Fitting a nanobody to a Microbulbifer transposase

A surface that mixes oily side chains, charged groups and exposed backbone asks several things of a binder at once. Nonpolar patches need a matching shape, while polar groups need partners to replace the water they lose. The target here, transposase C of IS166, a homeodomain protein from Microbulbifer, presented such a surface: helices bearing leucines, methionines and charged residues, beside an extended strand.

The target sequence, possibly a single domain of the protein, was: MPLQVSSKALDPSEIRCLRRELEQEIAWLQRQQEALADSESENQQSLRRTLDGMIFSRRALLGRMPR

The starting binder was a nanobody of 122 residues: EVQLQASGGGLVQAGGSLRLSCAASGSFFFNLLMAWYRQSPGKERELVAKSRAITTVLADSVKGRFTISNDAAKNTVDLQMNSLKPEDTAVYYCNASLFRLKGNGVYLYEVWGQGTQVTVSS

Backbone model:
């Protein structure tokens, strides 16, 4: 099944906008982690792992982006 | 690479509801921007809704009637369509995009799924 795939380079203003969005998302995700209860339930552990992944992926991109 | 599978379309009477679902598979699970677009015959494809983390955008024509939600753990995005009107009749397309680094540049990669027909009869 063919997929329509495309790619586009971001210009400097788009990169600055993305950087700001990533910083805002990371801050929000960190607040969700802080609100997470100290529970050993499987649902909360799975949510914690998901939040970790979301933060890690954004930090990895943010730290390597050109400035 | 990212692959998209959409479901949930069909025929419904005006005033009714449908829920569309789109699942993304592949190696990226945590930073996709997922969206729904639609296209009626003779018209250009238009954005209906998009969602990523804290960002949710709905087209003005569907605000108050449609809701978008995502599940980052499953990389799914759902579009709940309520109070459907005949003018909502269209082929609905799932879309995913993500940012990748390549050399010294940042690239937006975009993938489209197959369309699903939504028909709202009067």
């Amino acid at each position: 099944m063919p997929l329509q795939v495309s790619s586009k380079a971001l210009d400097p203003s788009e990169i600055r906008c993305l950087r700001r969005e990533l910083e805002q998302e990371i801050a929000w995700l960190q607040r969700q982690q802080e609100a997470l209860a100290d529970s050993e339930s499987e649902n909360q552990q799975s949510l914690r792992r998901t939040l970790d992944g979301m933060i890690f992926s954004r930090r990895a991109l943010l730290g390597r982006m050109p400035r | 690479e990212v692959q998209l599978q959409a479901s949930g379309g069909g025929l419904v009477q005006a005033g009714g509801s449908l829920r569309l679902s789109c699942a993304a598979s592949g190696s990226f699970f945590f930073n996709l921007l997922m969206a729904w677009y639609r296209q009626s015959p003779g018209k250009e494809r238009e954005l209906v809704a998009k969602s990523r983390a804290i960002t949710t955008v709905l087209a003005d024509s569907v605000k108050g009637r449609f809701t978008i939600s995502n599940d980052a753990a499953k990389n799914t995005v759902d579009l709940q369509m309520n109070s459907l009107k005949p003018e909502d009749t269209a082929v609905y397309y799932c879309n995913a995009s993500l940012f990748r680094l390549k050399g010294n540049g940042v690239y937006l990669y975009e993938v489209w799924g197959q369309g699903t027909q939504v028909t709202v009869s009067s």

All structures and binding outcomes described here came from computation, and none was measured. Residues are numbered sequentially along each chain, without an antibody numbering scheme.

In the starting model, the nanobody's third binding loop, CDR3, and the framework just after it ran along the target's strand. Binder residues Val106, Leu108, Glu110 and Trp112 formed backbone hydrogen bonds with target residues Leu10, Lys8, Ser6 and Gln4, respectively. CDR1 and CDR2 met the helices, where the binder's Arg52 formed salt bridges with the target's Glu21 and Glu25.

The first mutant carried F99I, in CDR3, and in the modelled complex it bound more favorably than the starting design. Phe99 had rested against the target's Leu10 and Leu18, whereas Ile99 met Leu18, Leu22 and Leu61. A compact, branched side chain probably fitted among these helical leucines better than a flat ring. This mutant became the best design so far.

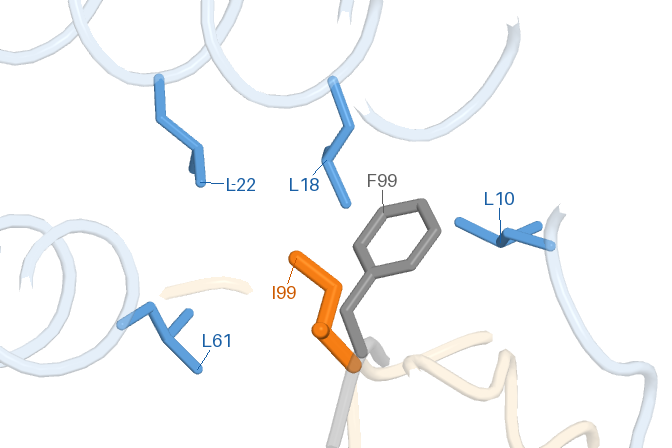
The F99I change is shown with target residues Leu10, Leu18, Leu22 and Leu61, with the old side chain in gray, the new one in orange and the target's residues in blue. Dashes in these pictures mark polar contacts in a single prediction; the text counts only contacts that most of the models share.

With Y109N, also in CDR3, predicted engagement of the target stayed about level with the best design so far. The tyrosine had leaned on the target's Val5, and the asparagine instead formed a hydrogen bond to Ser7. A new hydrogen bond often gains little, because both partners must give up bonds to water. The change was not kept.

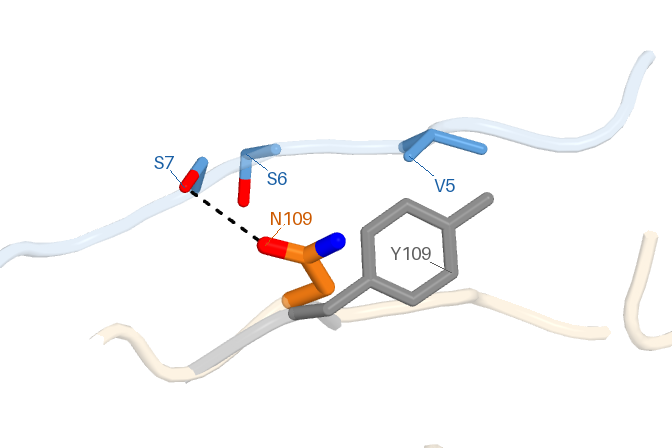
The Y109N change is shown with target residues Val5, Ser6 and Ser7.

The CDR3 change V106I was computed to matter little for binding. Isoleucine preserved the backbone bond to the target's Leu10 and the contacts with Leu10, Ile15 and Met65, but lost Pro66. In CDR1, the binder's Phe29 gained helical contacts while Phe30 lost others. The extra carbon brought no evident advantage, so Val106 stayed.

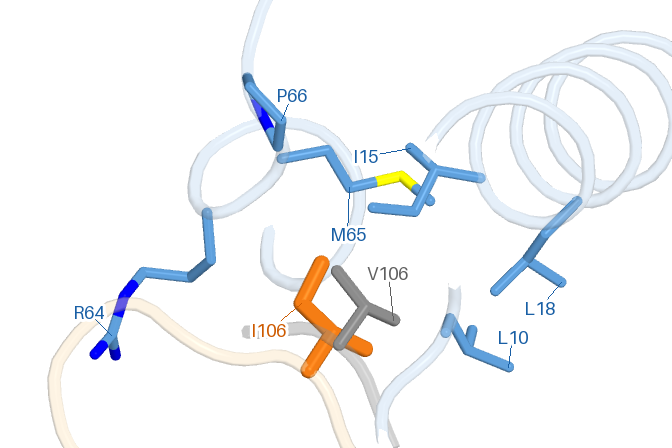
The V106I change is shown with target residues including Leu10, Ile15, Met65 and Pro66.

In simulations of the complex, the V111W mutant was predicted to bind about as favorably as the best design so far. Val111, at the end of CDR3, had only grazed the target's Gln4 and Val5, and tryptophan settled against Val5. Elsewhere, binder Thr55 gained a hydrogen bond to target Glu25, but binder Ile99 and Val106 lost touch with target Leu22 and Met65, respectively. Gains and losses may have cancelled, and the change was dropped.

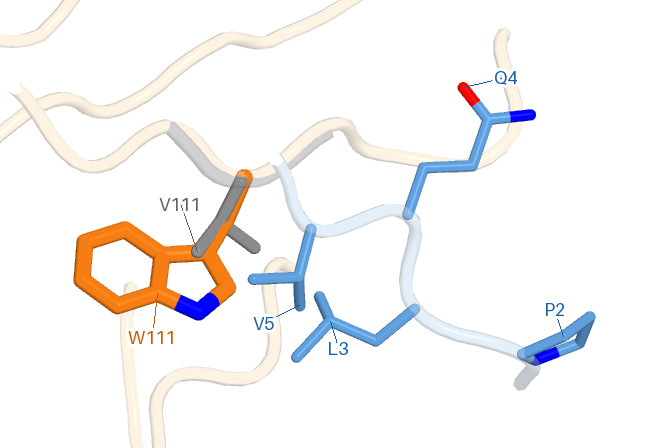
The V111W change is shown with target residues Pro2, Leu3, Gln4 and Val5.

Modelled engagement was essentially unchanged by Y107F. Either ring at this CDR3 position lay against the target's Ala9, which suggested that the tyrosine hydroxyl contributed little. Tyr107 was retained.

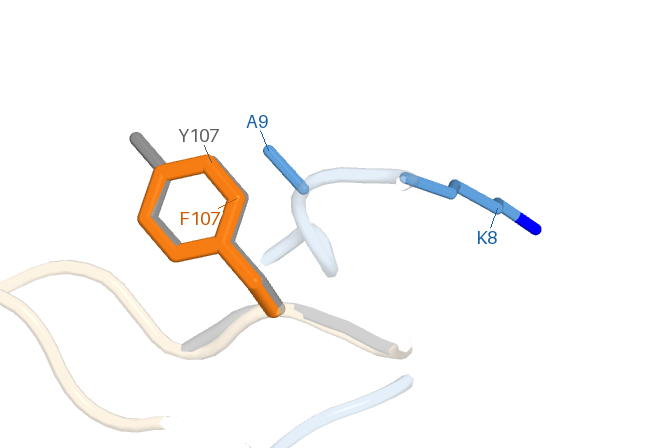
The Y107F change is shown with target residues Lys8 and Ala9.

For predicted binding, Y109T was inconsequential. Like asparagine before it, threonine exchanged contact with the target's Val5 for a hydrogen bond to Ser7. A small polar side chain again seemed an even trade for the ring, and the change was set aside.

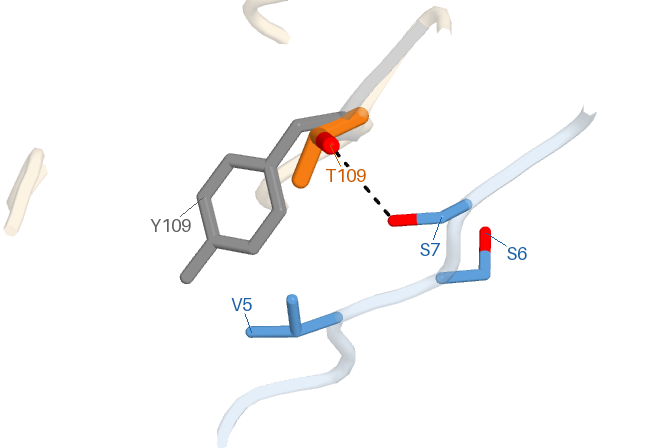
The Y109T change is shown with target residues Val5, Ser6 and Ser7.

The L101W mutant was modelled to bind far less favorably than the best design so far. Leu101, in CDR3, had nestled against Leu61, Arg64 and Met65 at the end of a target helix. Tryptophan lost Met65, and the binder's Phe30 shifted from target Thr50, Gly53 and Met54 toward Leu61. The bulky indole may have been unable to sit where leucine did. Leu101 was kept.

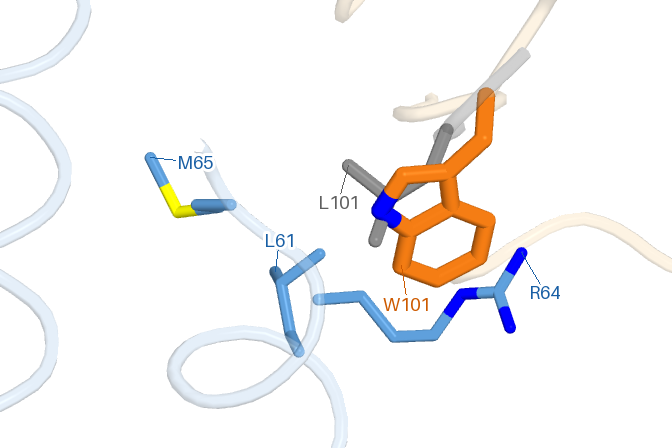
The L101W change is shown with target residues Leu61, Arg64 and Met65.

With L101P at the same position, predicted engagement waned. Proline still touched the target's Leu61, Arg64 and Met65, although the binder's Ile99 lost contact with target Leu22. Proline has a short reach and restricts the backbone, so it may have met the same neighbors with a poorer fit. It was not carried forward.

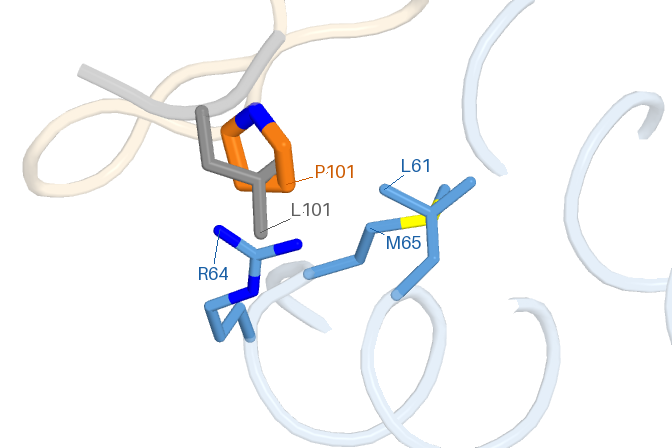
The L101P change is shown with target residues Leu61, Arg64 and Met65.

The L101Y change was predicted to harm binding. Tyrosine kept leucine's partners and added a hydrogen bond to the backbone of target Leu61, but binder Ile99 and Val106 parted from target Leu22 and Met65, respectively. Taken together, the mutants at this position suggested that leucine's size and branched shape suited the site better than any of the rings tried. Leucine again stayed.

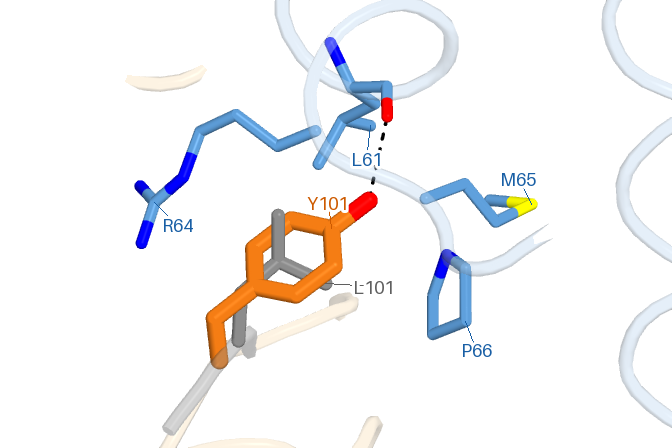
The L101Y change is shown with target residues Leu61, Arg64, Met65 and Pro66.

In CDR1, F30M gave a mutant that was predicted to bind less favorably than the best design so far. Phe30 had spread across the target's Thr50, Gly53, Met54 and Ser57. Methionine held on to only Met54 among these, although the backbone hydrogen bond to target Arg58 survived. Its flexible, unbranched chain may have been a poorer match for the helix surface, and the change was discarded.

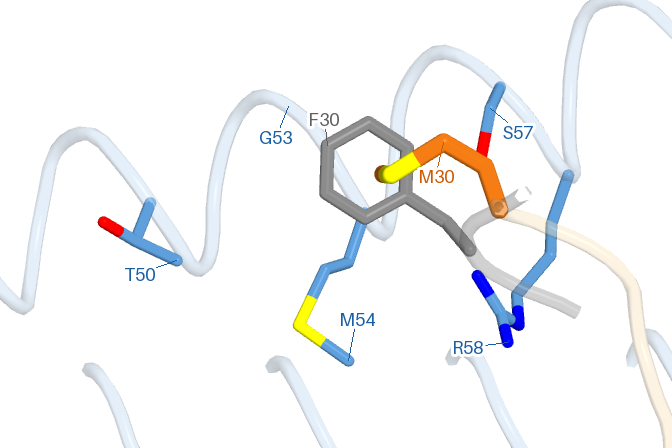
The F30M change is shown with target residues Thr50, Gly53, Met54, Ser57 and Arg58.

With E110N, in CDR3, computed engagement of the target intensified. Asparagine maintained the backbone pairing with the target's Ser6 while giving up a further hydrogen bond that glutamate had made to it. Meanwhile the binder's Phe30 moved from target Thr50, Gly53 and Met54 to Leu22, Arg58 and Leu61.

These contacts did not clearly explain the gain, since a partly similar Phe30 shift had accompanied L101W. Possibly a neutral amide cost less to draw out of water than a charged carboxylate. The mutant, carrying F99I and E110N, became the best design so far.

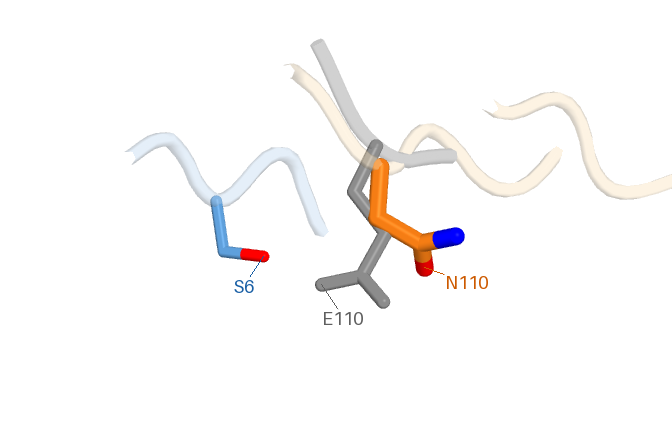
The E110N change is shown with target residue Ser6.

On this new background, F30L had no appreciable effect on predicted binding. Phenylalanine had touched the target's Leu22, Ser57, Arg58 and Leu61, and leucine reached only Leu61. Lost contact alone therefore could not account for the earlier methionine result. Leucine's branched shape or the altered surroundings might have made the difference. Phe30 remained.

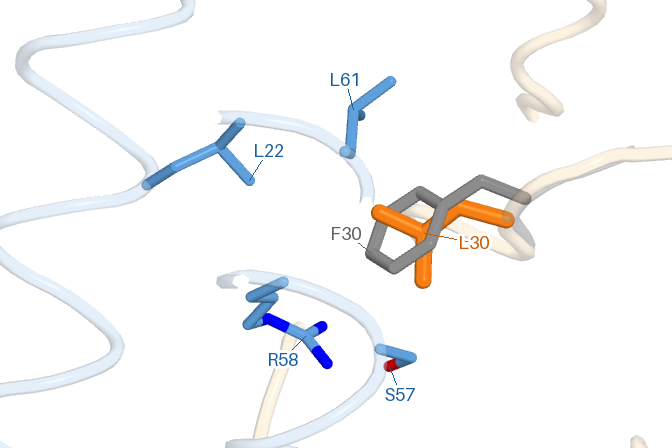
The F30L change is shown with target residues Leu22, Ser57, Arg58 and Leu61.

The CDR2 mutant A53L was modelled to bind about as favorably as the best design so far. Alanine had made only glancing contact with the target's Leu29, Met54 and Arg58, whereas leucine lay against Glu25, Trp28 and Leu29. However, the binder's Phe30 left target Leu22 and Leu61 and returned to Gly53 and Met54. Added contact at one spot may have been offset by rearrangement at another, and Ala53 was kept.

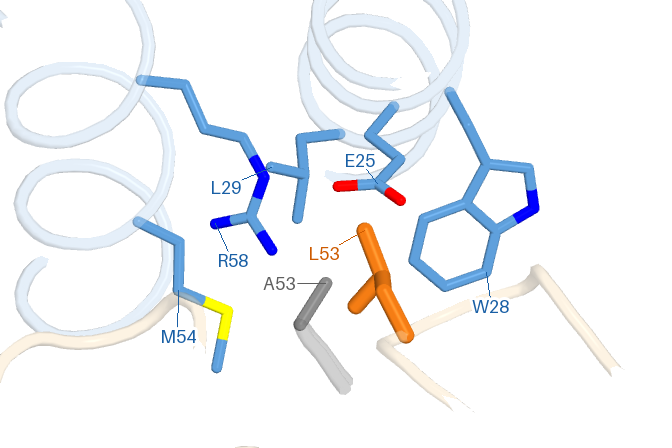
The A53L change is shown with target residues Glu25, Trp28, Leu29, Met54 and Arg58.

Back in CDR3, Y109L strengthened predicted engagement. In the best design so far, Tyr109 rested on the target's Ser7, and leucine did the same, so the contacts left the gain unexplained. Asparagine and threonine had made no difference here, albeit before E110N, which hinted that a medium-sized nonpolar side chain offered something that merely removing the ring did not. Y109L joined F99I and E110N in the best design so far.

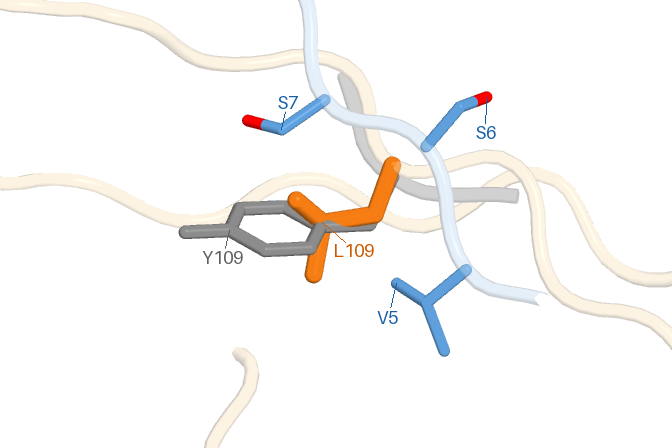
The Y109L change is shown with target residues Val5, Ser6 and Ser7.

The N104K change was neutral for computed binding. Both asparagine and lysine at this CDR3 position scarcely reached the target's Pro66, and the binder's Val106 lost its own contact with that proline. The new positive charge apparently found no partner at the edge of the interface, and it was not adopted.

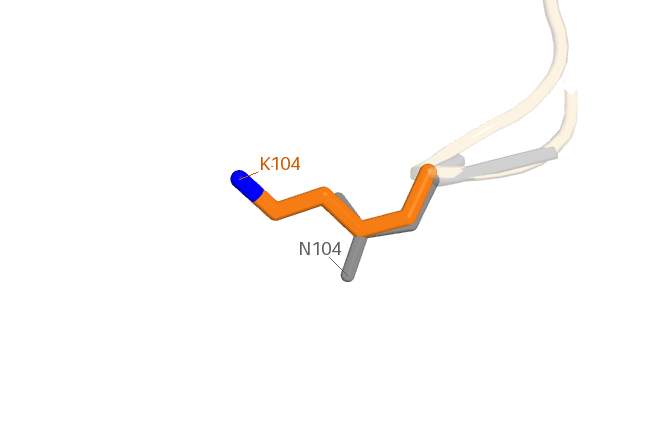
The N104K change is shown, with no target residue near enough to be drawn.

The L108D mutant was predicted to bind less favorably than the best design so far. The backbone bond from this CDR3 position to the target's Lys8 persisted. Farther away, binder Phe29 lost target Ala60, Leu61 and Arg64, while binder Phe30 gained target Thr50, Gly53 and Met54. An aspartate across from a lysine might look attractive, but no salt bridge appeared. Aspartate is also a poor strand former and may have unsettled the pairing. Leu108 was retained.

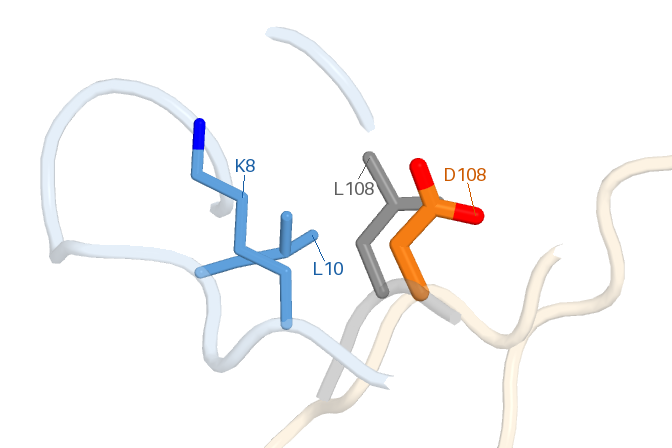
The L108D change is shown with target residues Lys8 and Leu10.

The best design overall combined F99I, Y109L and E110N. It was predicted to bind far better than the starting nanobody, and its interface was modelled with confidence.

Its sequence was: EVQLQASGGGLVQAGGSLRLSCAASGSFFFNLLMAWYRQSPGKERELVAKSRAITTVLADSVKGRFTISNDAAKNTVDLQMNSLKPEDTAVYYCNASLIRLKGNGVYLLNVWGQGTQVTVSS

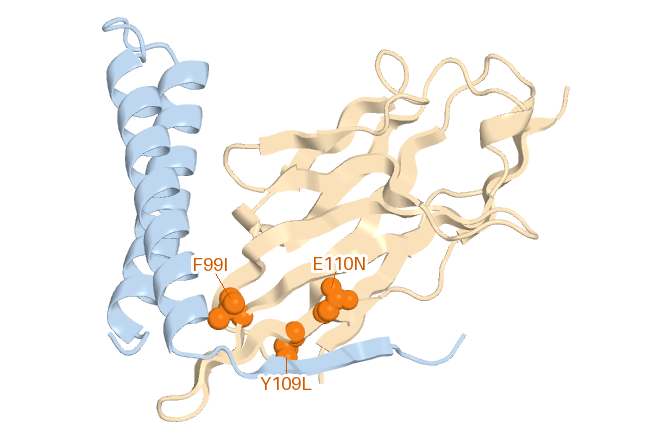
The whole final complex is shown with the target in pale blue, the binder in pale orange and the side chains changed by F99I, Y109L and E110N as orange spheres.

The predictions favored a binder that paired its backbone with the target from Gln4 to Leu10, through binder positions 106, 108, 110 and 112. Along that stretch they preferred leucine at 109, neutral asparagine over glutamate at 110, and leucine over aspartate at 108. Against the helices they favored branched, nonpolar side chains, with the binder's Ile99 and Leu101 both meeting target Leu61. Binder Phe29 and Phe30 covered more of that surface, with leucine tolerated at 30. Binder Arg52 paired with target Glu21 and Glu25, and binder Ile54 lay on target Trp28, although these two positions, like Phe29, were never varied.

The predictions argued against tryptophan above all at binder position 101, and also against tyrosine or proline there, methionine at 30 and aspartate at 108. Extra bulk at 53, 106 or 111, a positive charge at 104 and new side-chain hydrogen bonds at 109 brought no computed benefit. What the models favored for this target was well-fitted nonpolar side chains on its helices and an uncharged partner for its strand.